Substitutions in a minibinder against a NACHT-domain protein

The target is a putative signal transduction protein with a NACHT domain, from Actinomycetes, and its sequence here may be a single domain: MGTLWWAATPLAVAGMPVTGLALPHAAQLAHQLGARIPTSAEWEWMASGAVRRFPWGDHAPKRGHANLRGLGPGLPTPVRAHAAGRTPDGLWDVGGNVWEWTTAPWRRDRVALLRGGSYNSLAQYAECAHANDVPPGISSPGIGLRPVRDTAPTSPSSGDTP

The starting minibinder is: MIRLKEGDIIVDILEMEPTDEKNLYRIRVRFEGKEHNALIYFQEDTAVVIIEDKGALVFPINDFKLNQ

Here is the predicted structure of the unmutated complex.
Amino acid sequence: MGTLWWAATPLAVAGMPVTGLALPHAAQLAHQLGARIPTSAEWEWMASGAVRRFPWGDHAPKRGHANLRGLGPGLPTPVRAHAAGRTPDGLWDVGGNVWEWTTAPWRRDRVALLRGGSYNSLAQYAECAHANDVPPGISSPGIGLRPVRDTAPTSPSSGDTP
Amino acid sequence: MIRLKEGDIIVDILEMEPTDEKNLYRIRVRFEGKEHNALIYFQEDTAVVIIEDKGALVFPINDFKLNQ
Repeated sequence: MGTLWWAATPLAVAGMPVTGLALPHAAQLAHQLGARIPTSAEWEWMASGAVRRFPWGDHAPKRGHANLRGLGPGLPTPVRAHAAGRTPDGLWDVGGNVWEWTTAPWRRDRVALLRGGSYNSLAQYAECAHANDVPPGISSPGIGLRPVRDTAPTSPSSGDTP
Repeated sequence: MIRLKEGDIIVDILEMEPTDEKNLYRIRVRFEGKEHNALIYFQEDTAVVIIEDKGALVFPINDFKLNQ
């Protein structure tokens, strides 16, 4: 079991990205859903497939790829609004719409990394390799999360009685 | 007043106060014609501006003047 299971969109309620959580609270929520916050390295591999500049490929974003400054309505949109911007694996909204929390466990300064850019971001901030440090205790209506699960056994055959 | 600008995105910093956290400051800003409370976090190459009720914006440090 070395394959990660990714949420197809950022975590959403009623179709809208969940935002406004500091990283510890976002992590707690992911955990309650049987998932976790990805590391920044895991996120980058998901977004780029090791070859792509943007989640959809190497072309600069156009309308329909991502909710970024100049391409969207100037506020978060419902998830799954940008089909042309999917990764080849079918993941939505990896670039734009809302920033996504990631962890950086190799960092001793206890920062988190923001990935993907948001509705207010210029296109370069949606590049798969772009990351920004922030303190994990901040929150923003422009920062959400994309839960990830390990593919380790979670079935009844792998577990003891609850 | 300090103006952060990248492309057509403009944030004017009107006031700045340190917080307990290194590189993190409480600021008042003018953004899109209105004043907001915000935070700014400085990194080596960029600053992240977190505007209350608007989201997080990234600016290259080379593109702004900081009065320290």

The site includes the target's strand residues W99 and N132 to V134, helical Q124 and Y125, and loop residues such as R69, Y119, N120, L122 and P135. The binder meets it with several strands and their loops. Below, residues numbered up to 68 are the binder's, and higher numbers are the target's. All structures and binding changes come from computational prediction, not measurement.

With the starting design as the current lead, the first mutant combines L24M and V48W. Predicted binding is far weaker. L24 originally rests against P135, and V48 against N132 and V134, but the mutant has no reliable pose. Tryptophan may be too bulky for a space that suits valine.

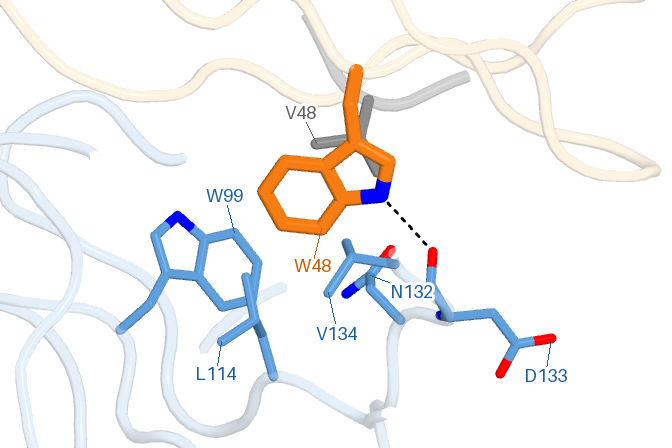
V48W near the target's W99 and N132 to V134, with the old side chain in gray, the new in orange and target residues in blue. The close-ups each come from a single predicted structure, whose polar contacts are dashed; some don't hold up in repeat predictions, and the text doesn't count them.

E6M with I50G gives a large predicted loss and no dependable pose. Methionine cannot reproduce the hydrogen bonds from E6 to Q124 and Y125, and glycine removes the side chain that lies against I138. Either could be responsible.

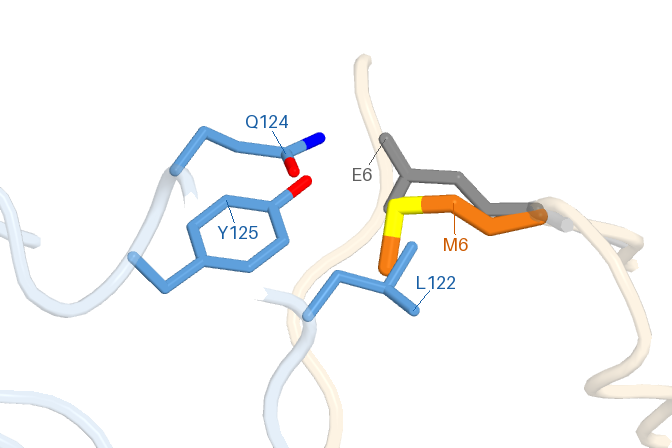
E6M, laid onto the lead's pose, beside the target's L122, Q124 and Y125.

The D12E and A56G mutant badly underperforms in silico, and its placement is uncertain. D12 has no steady target contact, while the backbone of A56 hydrogen-bonds to W99. Glycine retains those backbone atoms, but its flexibility may loosen the strand.

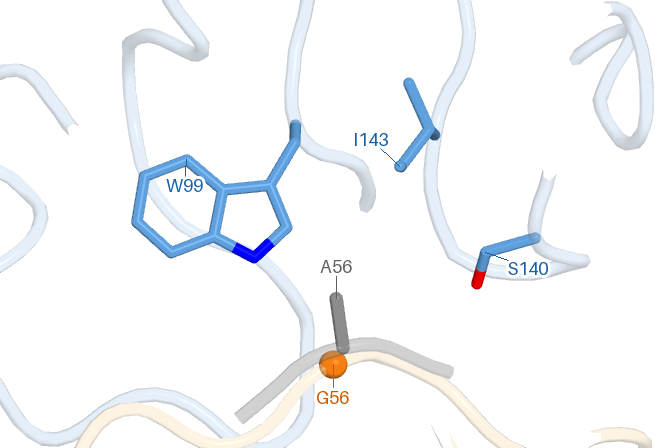
A56G with the target's W99, S140 and I143.

With E6K and G55P, predicted binding is sharply reduced, leaving no trustworthy pose. Lysine reverses the charge of a residue bonded to Q124 and Y125. Proline restricts the backbone and removes its amide hydrogen where G55 skims Y119 and S140 to G142.

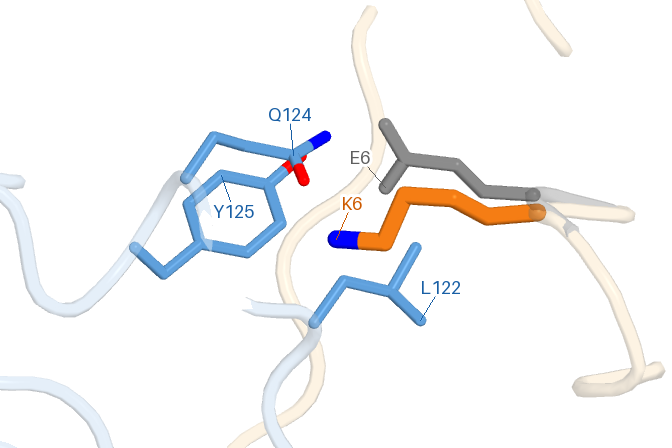
E6K, superimposed on the lead's pose, near the target's L122, Q124 and Y125.

F31Y with Q43R yields a predicted gain and becomes the current lead. F31 has no steady contact, whereas Y31, with its added hydroxyl, hydrogen-bonds to R69. D8 now also packs against R69. R43 trades the glutamine's hydrogen bonds to N132 and the D133 backbone for salt bridges with D109 and D133. These polar gains seem to outweigh the nearby positive charge of R107 and the loss of T46's bond to N132, though neither substitution can be credited alone.

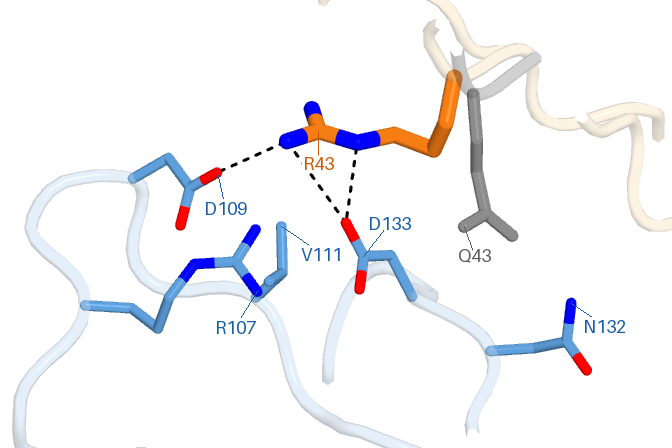
Q43R among the target's R107, D109, V111, N132 and D133.

The next mutant carries I9G and G55L, and its predicted binding is much weaker. No convincing pose emerges. Glycine strips away the side chain that packs against R69 and L122, while leucine may crowd the target loops beside position 55.

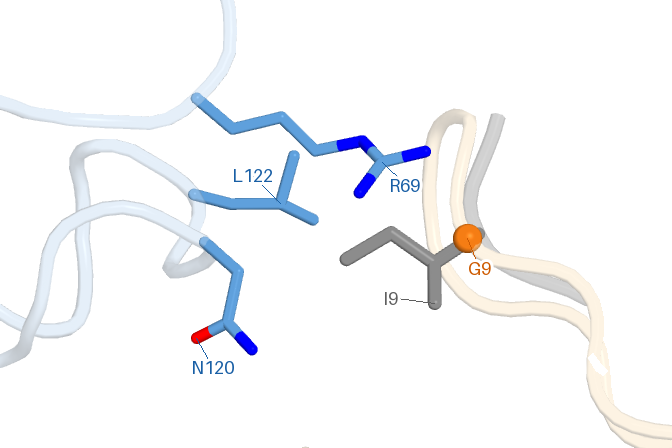
I9G, placed on the lead's pose, with the target's R69, N120 and L122.

I9P with Y31W produces a large predicted loss, again without a settled pose. Proline is poorly suited to a strand and may disturb packing against R69 and L122. Tryptophan lacks the hydroxyl that Y31 can offer R69.

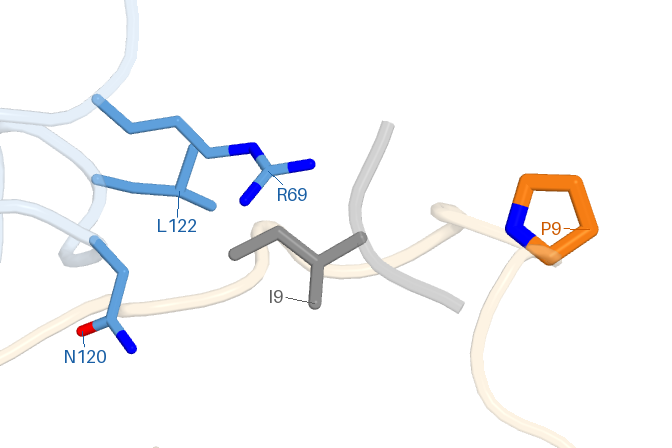
I9P, overlaid on the lead's pose, near the target's R69, N120 and L122.

Combining V48R and K54Y greatly reduces predicted binding, and the model cannot place the binder reliably. K54 bonds to Y119 through its backbone, which tyrosine could in principle also do. Suspicion therefore falls on arginine, which, like tryptophan, may be too large beside N132 and V134.

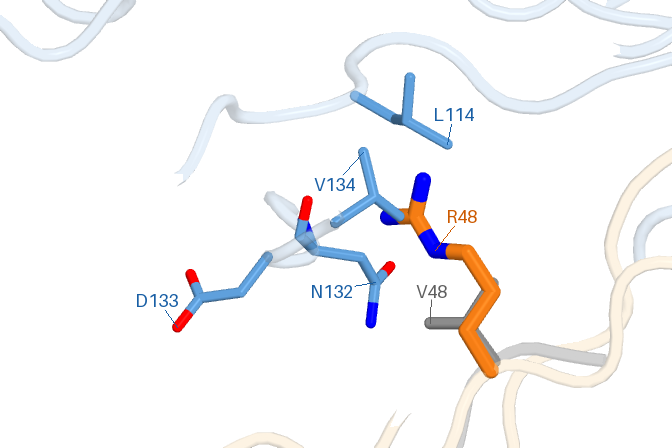
V48R, laid onto the lead's pose, beside the target's L114 and N132 to V134.

The K54V and A56L mutant outperforms the current lead in silico and replaces it. V54 preserves the backbone bond to Y119. Position 56 exchanges its backbone bond to W99 for leucine packing against W99, L114 and I143, while V48 draws away from N132. Covering this hydrophobic patch plausibly helps, as may valine's preference for strands.

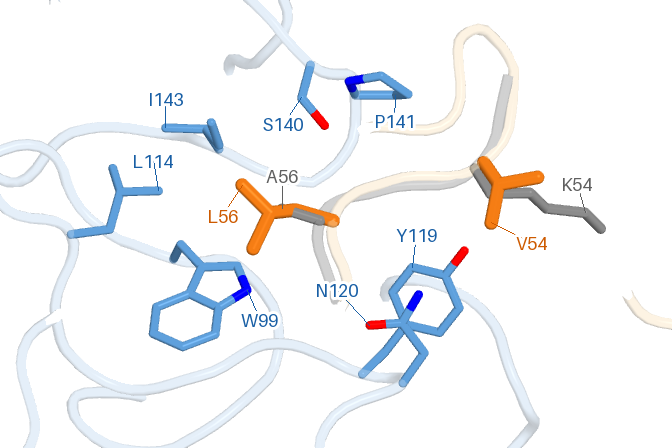
A56L and K54V with the target's W99, L114, Y119 and I143.

For E21Y with G55H, predicted binding is far weaker. Y21 rests against P135 as glutamate does. H55 adds a hydrogen bond to Y119 and L56 reaches S140, but L57 loses its packing against N120. A side chain at 55 may displace the strand, although the contacts alone do not explain so large a drop.

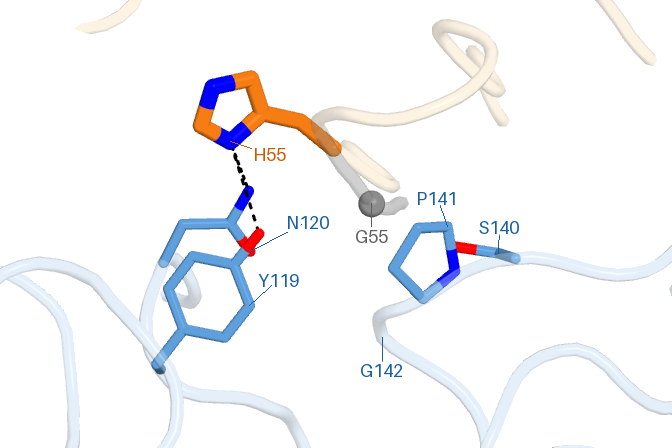
G55H between the target's Y119, N120 and S140 to G142.

G55L with L57E strongly underperforms in silico, with no credible pose. Leucine again adds bulk beside S140 to G142, and glutamate puts a charge where L57 packs against N120. Every mutant so far that replaces G55 has a large predicted loss, though each carries a second substitution.

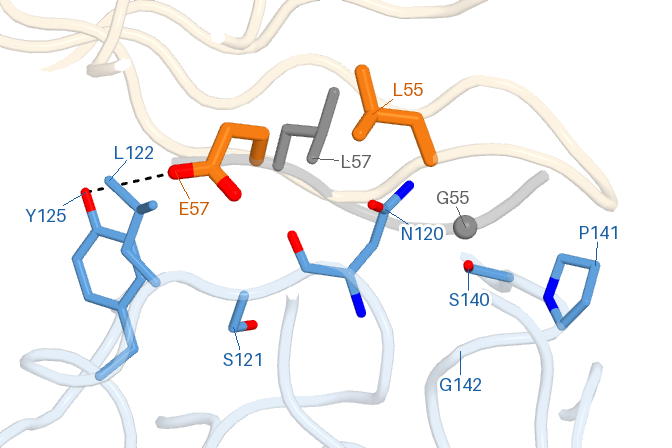
G55L and L57E near the target's N120, L122 and S140 to G142.

With V48S and D53G, predicted binding is improved, and both pass into the current lead. V48 by now only grazes N132 to V134, whereas serine hydrogen-bonds to N132. Position 53 just brushes P141 before and after, though glycine may relax its loop. The gain comes even though I50 loses its packing against I138, and L56 against L114 and I143. A small polar group appears to suit position 48.

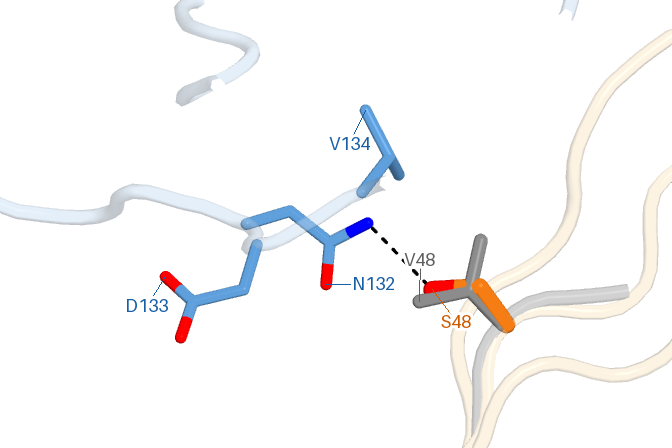
V48S beside the target's N132, D133 and V134.

E6I with P60K brings a large predicted loss. I6 still packs against L122 but gives up the contact with Y125 and both hydrogen bonds. Position 60 remains at the fringe of Y125, and L24 picks up a contact with P135. The missing bonds are the likeliest cause, consistent with the other mutants at E6.

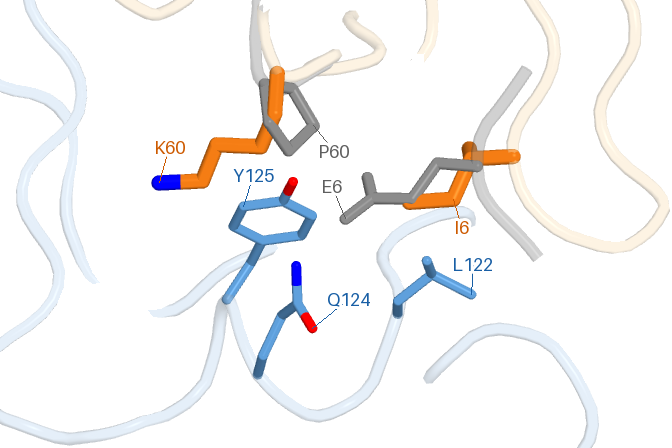
E6I and P60K with the target's L122, Q124 and Y125.

M16I with V54I leaves predicted binding essentially unchanged, so the current lead stands. Neither residue at 16 steadily touches the target, and I54 keeps the bond to Y119, as expected for a backbone interaction.

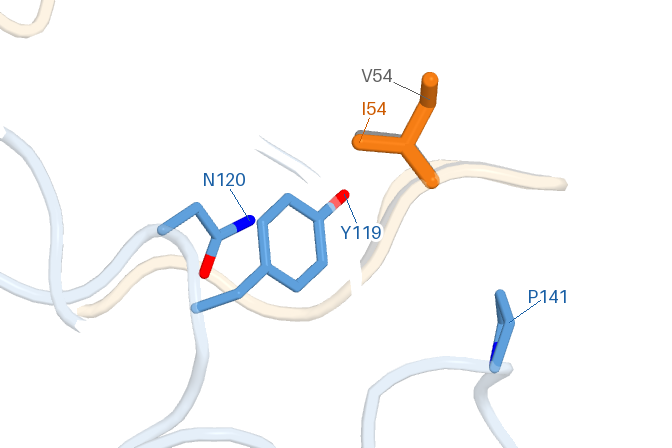
V54I near the target's Y119, N120 and P141.

The I9V and L57V mutant performs about as well as the current lead in silico and is not adopted. V9 still packs against R69 and L122, and V57 against N120. Slightly shorter hydrophobic side chains apparently suffice.

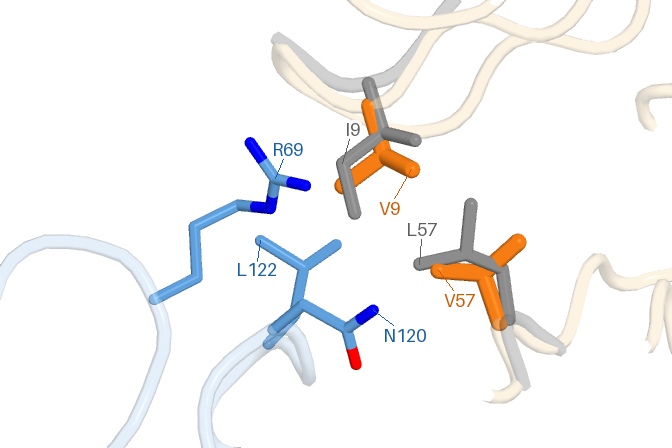
I9V and L57V with the target's R69, N120 and L122.

Pairing V54I with L57V makes little difference to predicted binding, and the current lead is retained. The backbone bond to Y119 persists, while V57 now only skims N120, suggesting that close packing there is dispensable.

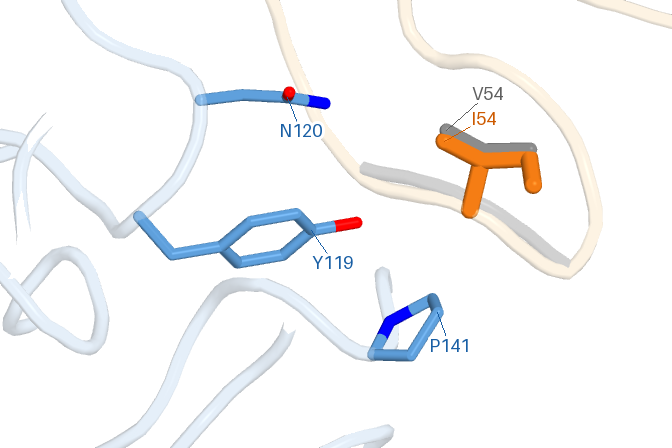
V54I beside the target's Y119, N120 and P141.

L56I with V58L reduces predicted binding. I56 adds I143 to its contact with W99. L58 packs against W99, Y125 and N132 as valine does, but loses the backbone bond to Y125. R43 also shifts, moving away from R107 and exchanging its D109 salt bridge for hydrogen bonds to N132 and the D133 backbone. The reshaped side chains may nudge the strand out of its preferred position.

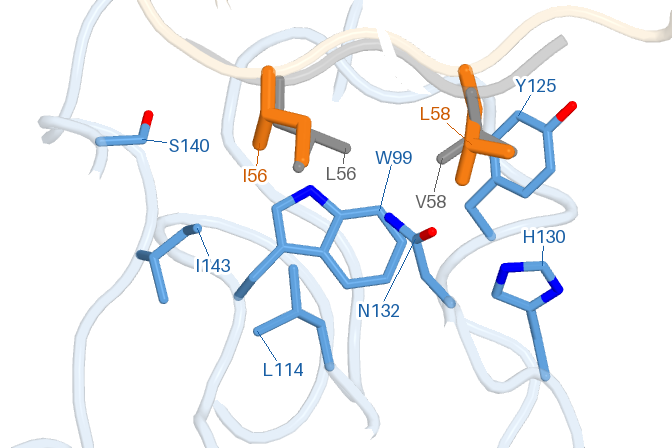
L56I and V58L near the target's W99, Y125, N132 and I143.

The best design carries F31Y, Q43R, V48S, D53G, K54V and A56L. Its modelled interface is confident, and its predicted binding is far stronger than that of the starting design: MIRLKEGDIIVDILEMEPTDEKNLYRIRVRYEGKEHNALIYFREDTASVIIEGVGLLVFPINDFKLNQ

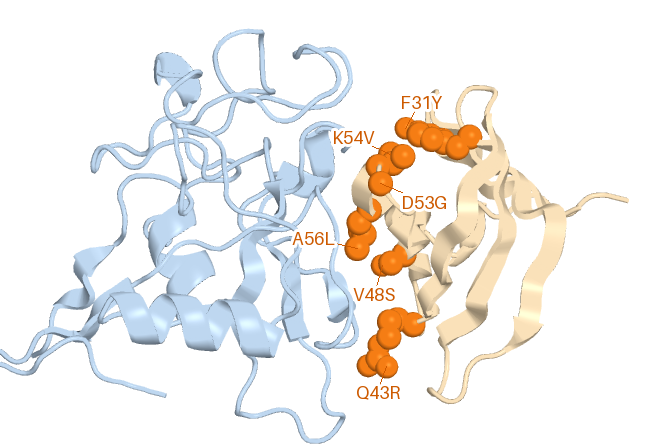
The final complex, with the target in pale blue, the binder in pale orange and the substituted side chains as orange spheres.

Against this target, the predictions favor a closely fitted strand from 54 to 58, with backbone bonds to Y119 and Y125, glycine at 55, leucine at 56 against W99, and valine at 58 against W99, Y125 and N132. Valine or isoleucine serves at 9 and 54, and leucine or valine at 57. Y41 lies across D133 to P135.

Around this packing, they favor matched polar partners: glutamate at 6 for Q124 and Y125, D8, Y31 and E32 around R69, arginine at 43 for D109 and D133, and serine at 48 for N132. They disfavor replacing E6 or G55, large side chains at 48, glycine or proline at 9, and probably a charge at 57. Because the substitutions come in pairs, each single-position preference remains an inference.